# Design review: a nanobody against the Luteibacter Trp operon repressor

The starting design is a 118-residue nanobody modeled against a patch of helices and loops on the Trp operon repressor from Luteibacter. Every structure and binding verdict here comes from computation, not experiment.

Target sequence: MKRRSLDPETPSDSAETSLCEALLGLSSVEEMRAFLHDLCTPAEIEVMVDRWRVVPHLLEGRSYREIHERTAVSITTIGRVARYLNQGNGGYMAAAARRNLGGDA

Starting design: EVQLVESGGGVVQPGGSLRLSCAASGFAFSKYVMYWYRQAAGIERELIATISGKGYATYVDSVKGRFTISRDNSENTMYLQMNSLRAEDTGLYYCARLGTGGSVRYYWGQGTLVTVSS

Folding the sequences together gives this model.
Amino acid sequence: MKRRSLDPETPSDSAETSLCEALLGLSSVEEMRAFLHDLCTPAEIEVMVDRWRVVPHLLEGRSYREIHERTAVSITTIGRVARYLNQGNGGYMAAAARRNLGGDA
Amino acid sequence: EVQLVESGGGVVQPGGSLRLSCAASGFAFSKYVMYWYRQAAGIERELIATISGKGYATYVDSVKGRFTISRDNSENTMYLQMNSLRAEDTGLYYCARLGTGGSVRYYWGQGTLVTVSS
Repeated sequence: MKRRSLDPETPSDSAETSLCEALLGLSSVEEMRAFLHDLCTPAEIEVMVDRWRVVPHLLEGRSYREIHERTAVSITTIGRVARYLNQGNGGYMAAAARRNLGGDA
Repeated sequence: EVQLVESGGGVVQPGGSLRLSCAASGFAFSKYVMYWYRQAAGIERELIATISGKGYATYVDSVKGRFTISRDNSENTMYLQMNSLRAEDTGLYYCARLGTGGSVRYYWGQGTLVTVSS
């Protein structure tokens, strides 16, 4: 079992970096899908997809209720994604920007 | 009310440097992820860099290695150090914070103009 320390922390930097490098090395959606399905359970995939699909709706300024109605994602999950967009690590926005999601002209 | 004020823009030659500032007020700045966007003429605003409340930074590929985002939470100010500037970096630079729901999608400053001449 892995144990985390008490300071602001991540998993071992070398192990997490290695995983990130593996992800970055994949060259297609097909390779990425295969990797994620090997790495994750079906339930883990579902959670990740639910969290990700909420991001564009939040960037468009939709209410949590409207997002729930459009996606069936729980209000609790939508609120968590919104919190990380505002007070997390900036990763959601970095990914959304590369895909031109939530942009406004 | 949330206010963001950019400064530090100007005219610079290719290869030059500029440092932009974003003064923030009206919210708990240290808690929020902050963003730099830029807008070239005729194009939508594009995200260029992010910084978390704890200082974790990310960059889009076109500026990585040339630009550095930073923040001073005691002064409620975010910075963008821009080095090795290119003509394609010309545009209006905006600092931003995302809205928390409702009808407000983003809080923006007025922007500061960066012109990389020739």

Numbering runs sequentially along each chain, without an antibody scheme. Residues are the binder's unless marked as the target's.

In CDR1, Tyr32 and Val33 sit against target Asn86, while Tyr35 hydrogen-bonds to the backbone of target Leu85. CDR2 covers target Asn89. In CDR3, Leu98 meets the hydrophobic target residues Leu59, Leu85 and Met93. From the framework, Leu47 touches target Met93 and Ala97, and Asp61 forms a salt bridge with target Arg98.

## Step 1: p.Arg97Phe

Once p.Arg97Phe is made, the predicted interaction stays about the same. Arg97 in CDR3 only grazes target Asn86, and phenylalanine finds no lasting contact, so neither seems to contribute much. The starting sequence remains the working design.

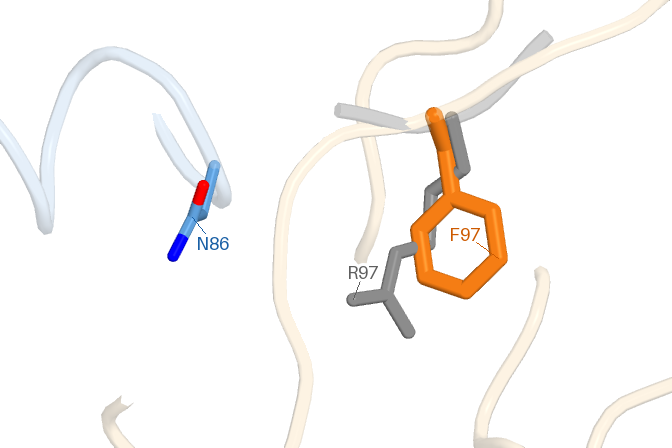
The p.Arg97Phe edit beside target Asn86, with the old side chain gray, the new one orange and the target blue. Dashes in these pictures mark polar contacts in a single prediction; a bond that most other predictions lack is treated as absent in the text.

## Step 2: p.Ser52Asn

As I read the prediction, p.Ser52Asn is a loss for binding. Ser52 in CDR2 rests against target Asn89, whereas the variant cannot be placed reliably. The larger amide may fit poorly beside this loop, and serine stays.

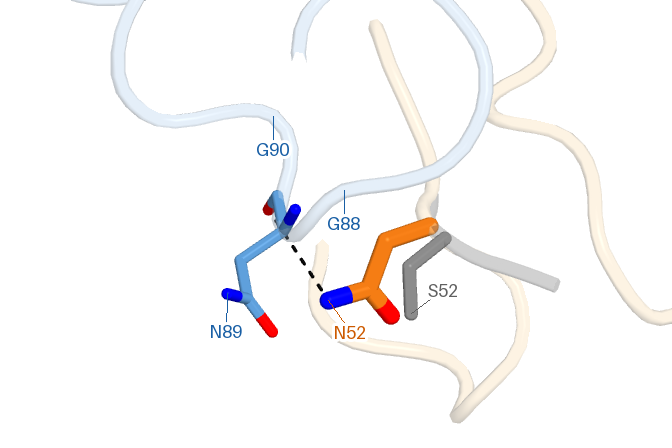
The p.Ser52Asn edit with target Gly88, Asn89 and Gly90.

## Step 3: p.Thr100Val

Should p.Thr100Val be adopted, the target is expected to be held more tightly. Thr100 in CDR3 only brushes target Tyr64 and Asn86. With valine the pose shifts: its side chain lies against target Leu58, Ala82 and Leu85, and its backbone hydrogen-bonds to target Asn86.

Exchanging a hydroxyl for a methyl preserves the branched shape and probably suits this nonpolar surface better. The edit enters the working design.

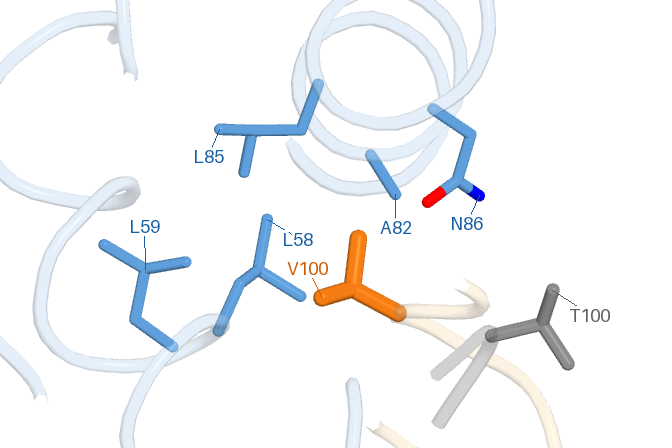
The p.Thr100Val edit with target Leu58, Leu59, Ala82, Leu85 and Asn86.

## Step 4: p.Gly99Ser

The edit modeled here is p.Gly99Ser, and it appears to impair binding. The backbone of Gly99 in CDR3 hydrogen-bonds to target Asn86, which serine scarcely reaches. Val100 also loses target Leu58, and Arg105 loses its bonds to the target backbone at Leu59 and Glu60. The loop may need glycine's conformational freedom, and the edit is dropped.

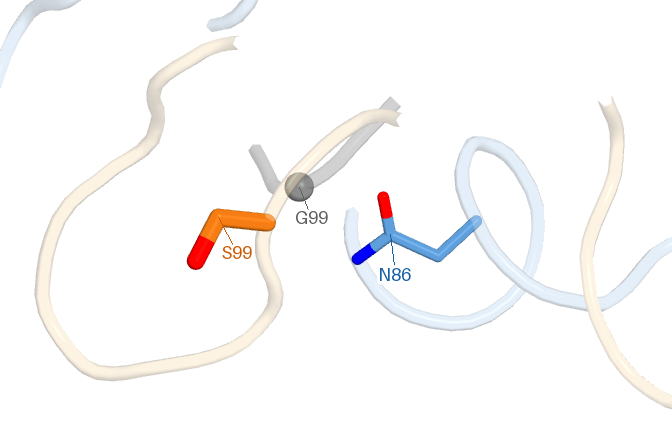
The p.Gly99Ser edit with target Asn86.

## Step 5: p.Val33His

In models of the complex, the p.Val33His variant binds far less favorably than the working design. Val33 pairs backbone to backbone with target Asn86 and lies along target residues Gln87 through Gly90. Histidine yields no dependable pose, perhaps because its ring prevents so close an approach. Valine stays.

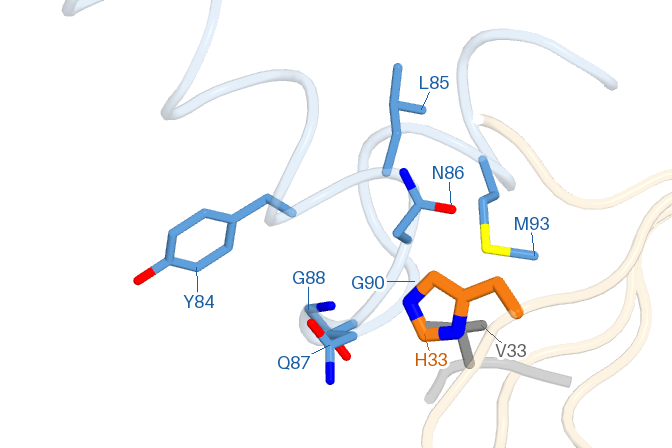
The p.Val33His edit with target Tyr84 through Gly88, Gly90 and Met93.

## Step 6: p.Tyr35Asp

Once p.Tyr35Asp is made, the predicted interaction is severely undermined. Tyr35 leans on target Met93, and with aspartate the docking becomes uncertain. A short, charged side chain is probably a poor partner for methionine, so tyrosine is retained.

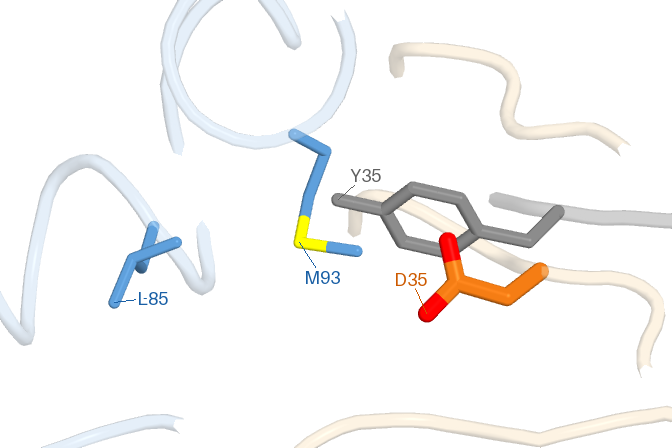
The p.Tyr35Asp edit with target Leu85 and Met93.

## Step 7: p.Tyr106Leu

The way I see it, p.Tyr106Leu is a large predicted loss. Tyr106 in CDR3 touches the target's terminal Ala105, and the leucine variant has no trustworthy placement. That contact alone does not explain so large an effect. The edit is set aside.

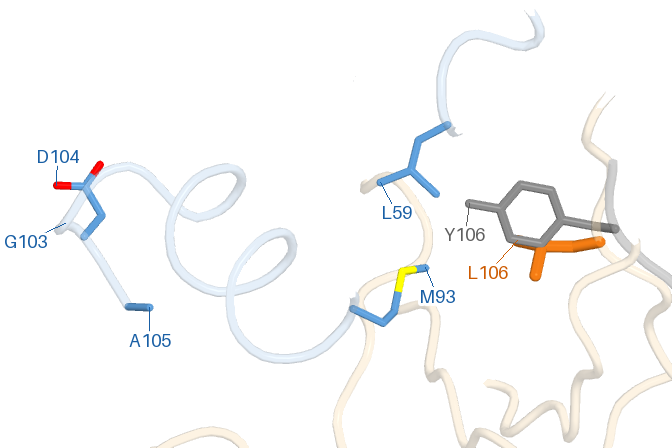
The p.Tyr106Leu edit with target Leu59, Met93 and Gly103 through Ala105.

## Step 8: p.Leu98Tyr

Should p.Leu98Tyr be adopted, the target is predicted to be held more weakly. Leu98 contacts target Leu85, Asn86 and Met93. Tyrosine trades target Met93 for Leu59 and hydrogen-bonds to the backbone of target Leu58.

Nearby, Gly99 loses its bond to target Asn86, while Val100 gains target Tyr64 but leaves target Leu58 and Leu85. The ring seems to make its contacts at its neighbors' expense, and leucine stays.

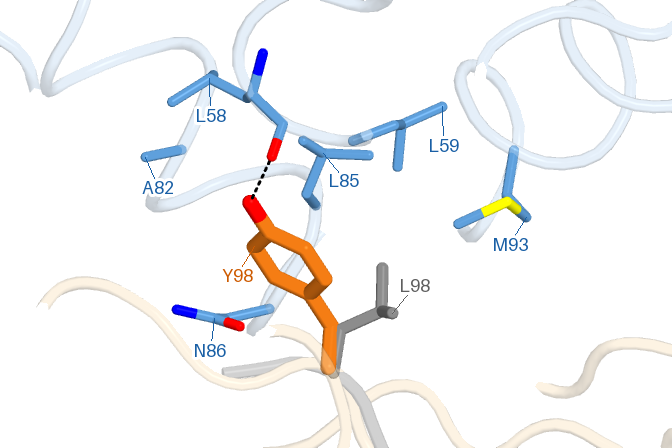
The p.Leu98Tyr edit with target Leu58, Leu59, Leu85, Asn86 and Met93.

## Step 9: p.Ser52Arg

What is modeled here is p.Ser52Arg, and it appears to impair binding severely. Serine's fit against target Asn89 gives way to an unresolved complex. Together with the asparagine result, this suggests limited room beside the target loop. Serine is kept.

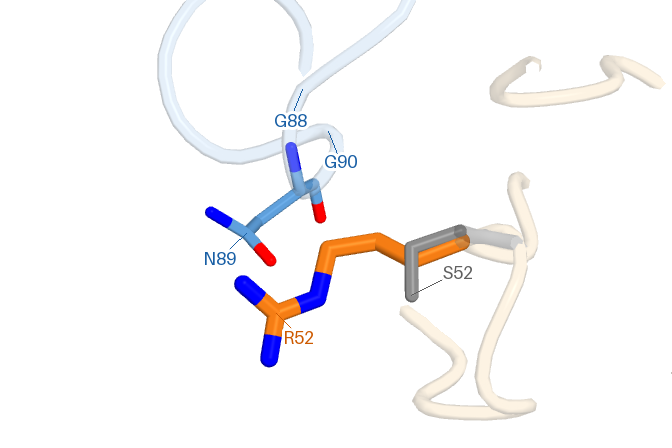
The p.Ser52Arg variant laid onto the working design's pose, with target Gly88, Asn89 and Gly90.

## Step 10: p.Val100His

In the computed complex, p.Val100His binds less favorably than the working design. Histidine gives up valine's packing with target Leu58, Ala82 and Leu85 and merely skims target Asn86. Leu98 also loses target Asn86, and Arg105 its bond to the backbone of target Leu59. The larger, more polar ring probably fits this patch poorly and is not adopted.

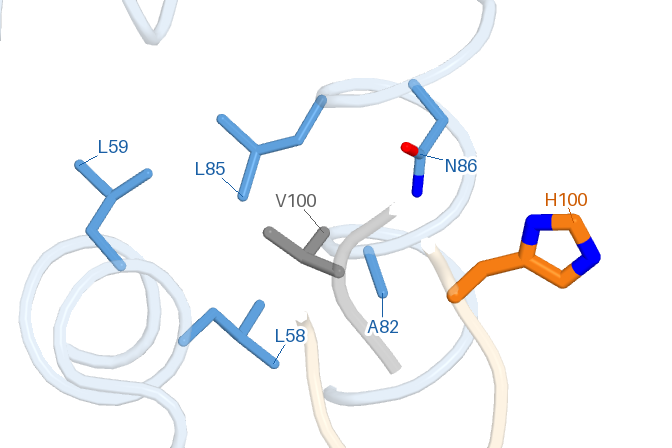
The p.Val100His edit with target Leu58, Leu59, Ala82, Leu85 and Asn86.

## Step 11: p.Ala28Thr

Once p.Ala28Thr is made, the modeled interaction is essentially preserved. Neither residue at this CDR1 position keeps in contact with the target, which likely explains the indifference. The working design keeps alanine.

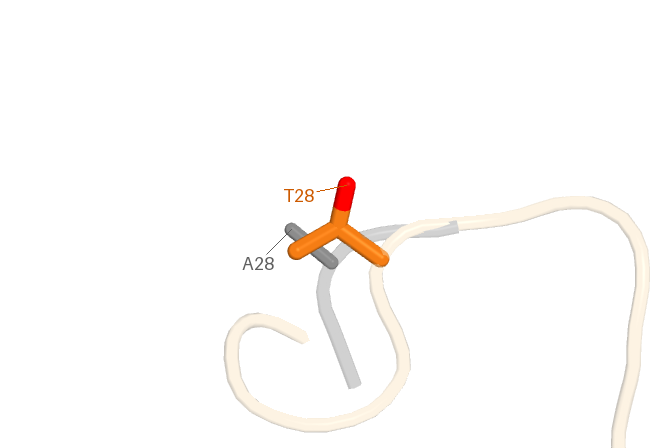
The p.Ala28Thr edit, with no target residue near enough to draw.

## Step 12: p.Leu98Phe

I read p.Leu98Phe as a loss for predicted binding. Like tyrosine, phenylalanine keeps target Leu85 and Asn86 and exchanges target Met93 for Leu59. Val33 gains packing with target Asn86, but Val100 comes away from target Leu58, Ala82 and Leu85. Both rings disturb Val100, which points to aromatic bulk more than to tyrosine's hydroxyl. Leucine remains.

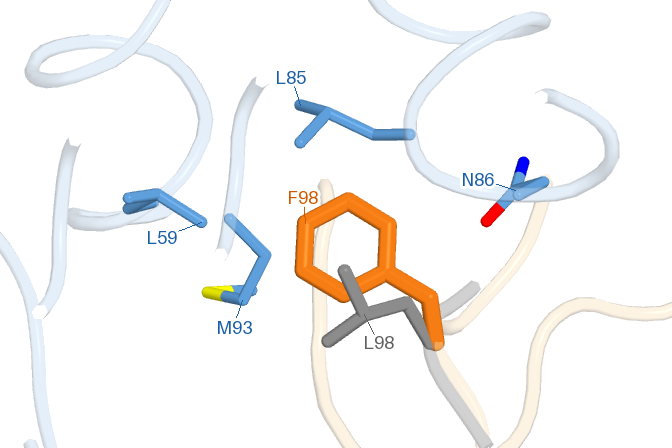
The p.Leu98Phe edit with target Leu59, Leu85, Asn86 and Met93.

## Step 13: p.Tyr35Trp

Should p.Tyr35Trp be adopted, a much weaker hold on the target is expected. Where tyrosine rests on target Met93, tryptophan produces no credible arrangement. Aromatic character alone seems insufficient, and the indole may be too wide. The edit is discarded.

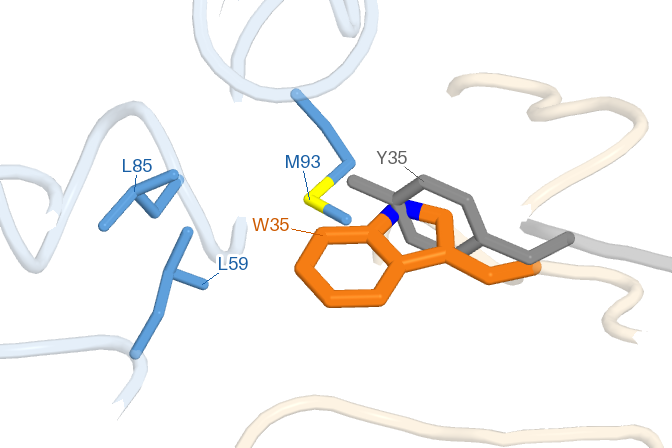
The p.Tyr35Trp edit with target Leu59, Leu85 and Met93.

## Step 14: p.Tyr32Glu

The edit modeled in this case is p.Tyr32Glu, and it appears to enhance binding greatly. Tyr32 in CDR1 lies against target Asn86 and Gln87, hydrogen-bonding to the latter. Glutamate both touches and hydrogen-bonds to target Asn86, while Lys31 takes up contact with target Gln87.

The backbone bond to target Asn86 passes from Gly99 to Leu98, and Val100 replaces Leu98 in packing against that residue. Val33 loses target Gly90. A carboxylate is a good acceptor for an asparagine amide, though the gain may also reflect these surrounding adjustments. The edit joins p.Thr100Val in the working design.

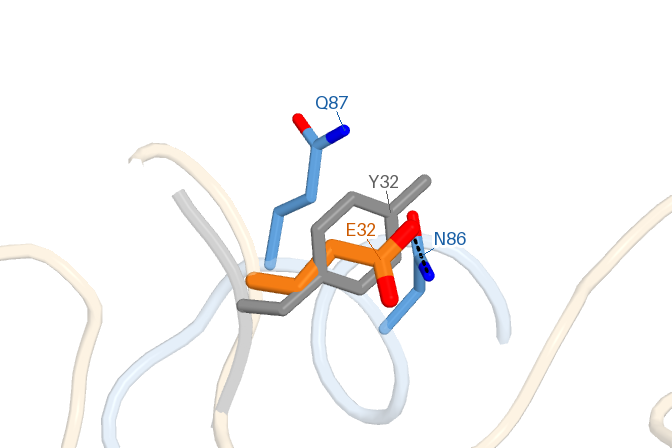
The p.Tyr32Glu edit with target Asn86 and Gln87.

## Step 15: p.Leu98Lys

In models of the complex, p.Leu98Lys binds far less favorably than the working design. Leu98 now sits against target Leu85 and Met93, its backbone bonded to target Asn86. Lysine leaves the pose undetermined, plausibly because burying a charge there is costly. Leucine is retained.

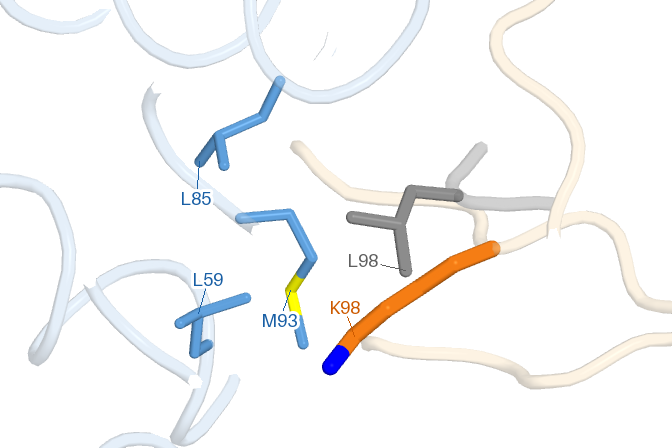
The p.Leu98Lys edit with target Leu59, Leu85 and Met93.

## Step 16: p.Tyr35Val

Once p.Tyr35Val is made, the computed interaction is badly weakened. Tyr35 touches target Met93 and hydrogen-bonds to the backbone of target Leu85, whereas valine gives no reliable complex. With aspartate and tryptophan also faring poorly, the site seems to need tyrosine's particular reach, ring and hydroxyl. Tyrosine stays.

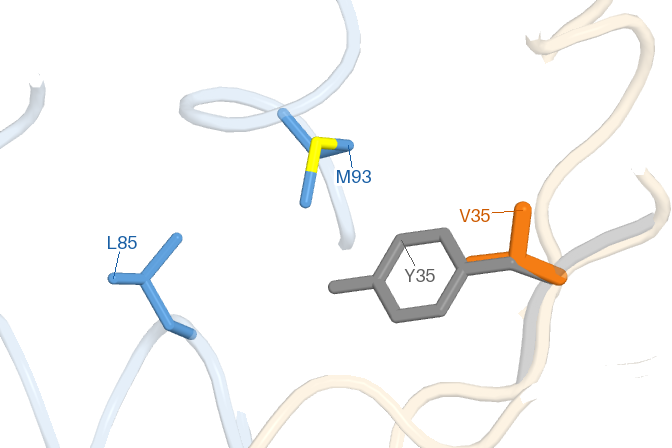
The p.Tyr35Val variant laid onto the working design's pose, with target Leu85 and Met93.

## Step 17: p.Gly102Tyr

To my eye, p.Gly102Tyr is a loss for modeled binding. Either residue at this CDR3 position pairs backbone to backbone with target Tyr64, and the variant adds a bond to it from the Gly101 backbone. The contacts do not account for the decline. Glycine is kept.

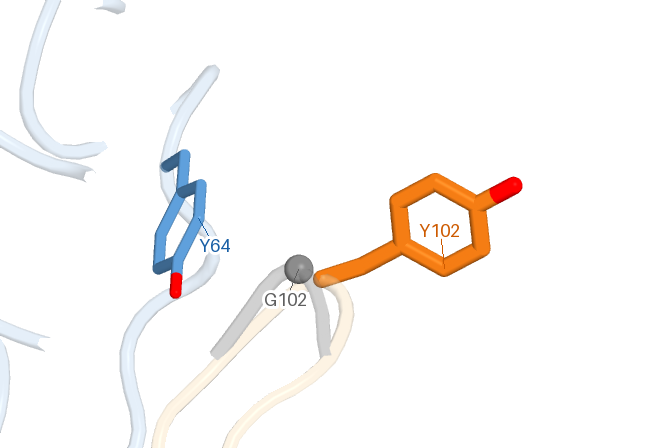
The p.Gly102Tyr edit with target Tyr64.

## Step 18: p.Val100His

Should p.Val100His be adopted alongside Glu32, the target is predicted to be held more weakly. Valine contacts target Ala82 and Asn86. Histidine keeps both, reaches target Arg83 and hydrogen-bonds to target Asn86. Val33 also regains target Gly90, and the Gly101 backbone bonds to target Tyr64.

These added contacts leave the loss unexplained, although a cost of burying the polar ring would fit both histidine results. Valine remains.

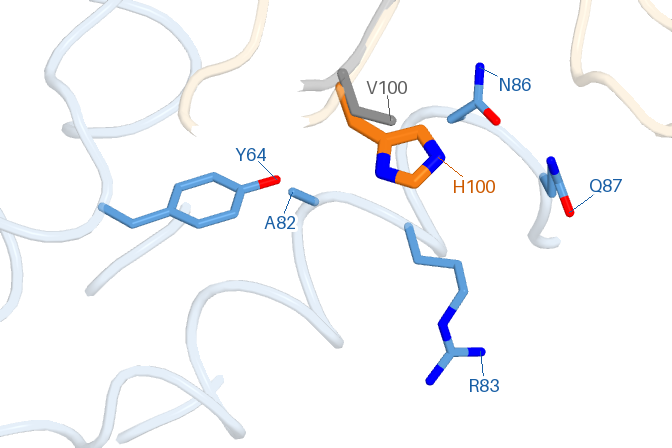
The p.Val100His edit with target Tyr64, Ala82, Arg83, Asn86 and Gln87.

## The final design

The best design is p.Tyr32Glu/p.Thr100Val. It is predicted to bind far better than the start, with moderate confidence in the modeled interface.

Final sequence: EVQLVESGGGVVQPGGSLRLSCAASGFAFSKEVMYWYRQAAGIERELIATISGKGYATYVDSVKGRFTISRDNSENTMYLQMNSLRAEDTGLYYCARLGVGGSVRYYWGQGTLVTVSS

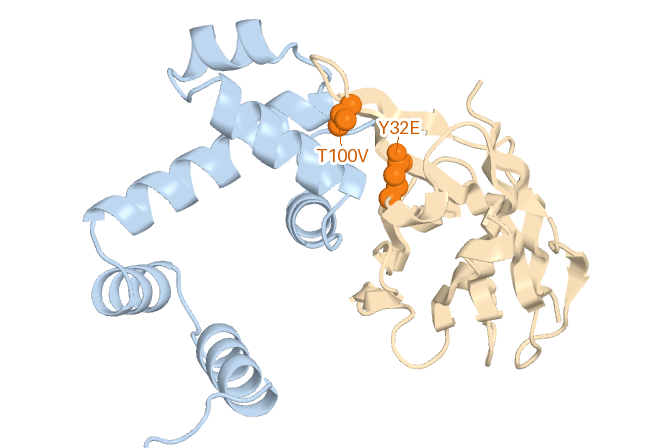
The final complex, with the target pale blue, the binder pale orange and the p.Tyr32Glu/p.Thr100Val side chains as orange spheres.

## What this target wants

The predictions favor hydrogen bonds around target Asn86, supplied by Glu32 and the backbones of Val33 and Leu98. Beside these they favor closely fitted, largely nonpolar side chains: valine at 100 against target Ala82, and leucine at 98 and tyrosine at 35 against target Leu85 and Met93. Tyr106, which finally contacts target Leu59, Met93 and Gly103, is also worth keeping. The framework contacts of Leu47 and Asp61 persist, but no edit tests them.

Compact residues are preferred at Val33, Ser52, Gly99 and Gly102. The models argue against enlarging these, putting a ring or a positive charge at 98, using histidine at 100, or replacing Tyr35. Positions 28 and 97 tolerate the edits tried, without benefit. Added contacts alone are a poor guide, since several variants gain them while their predicted binding falls.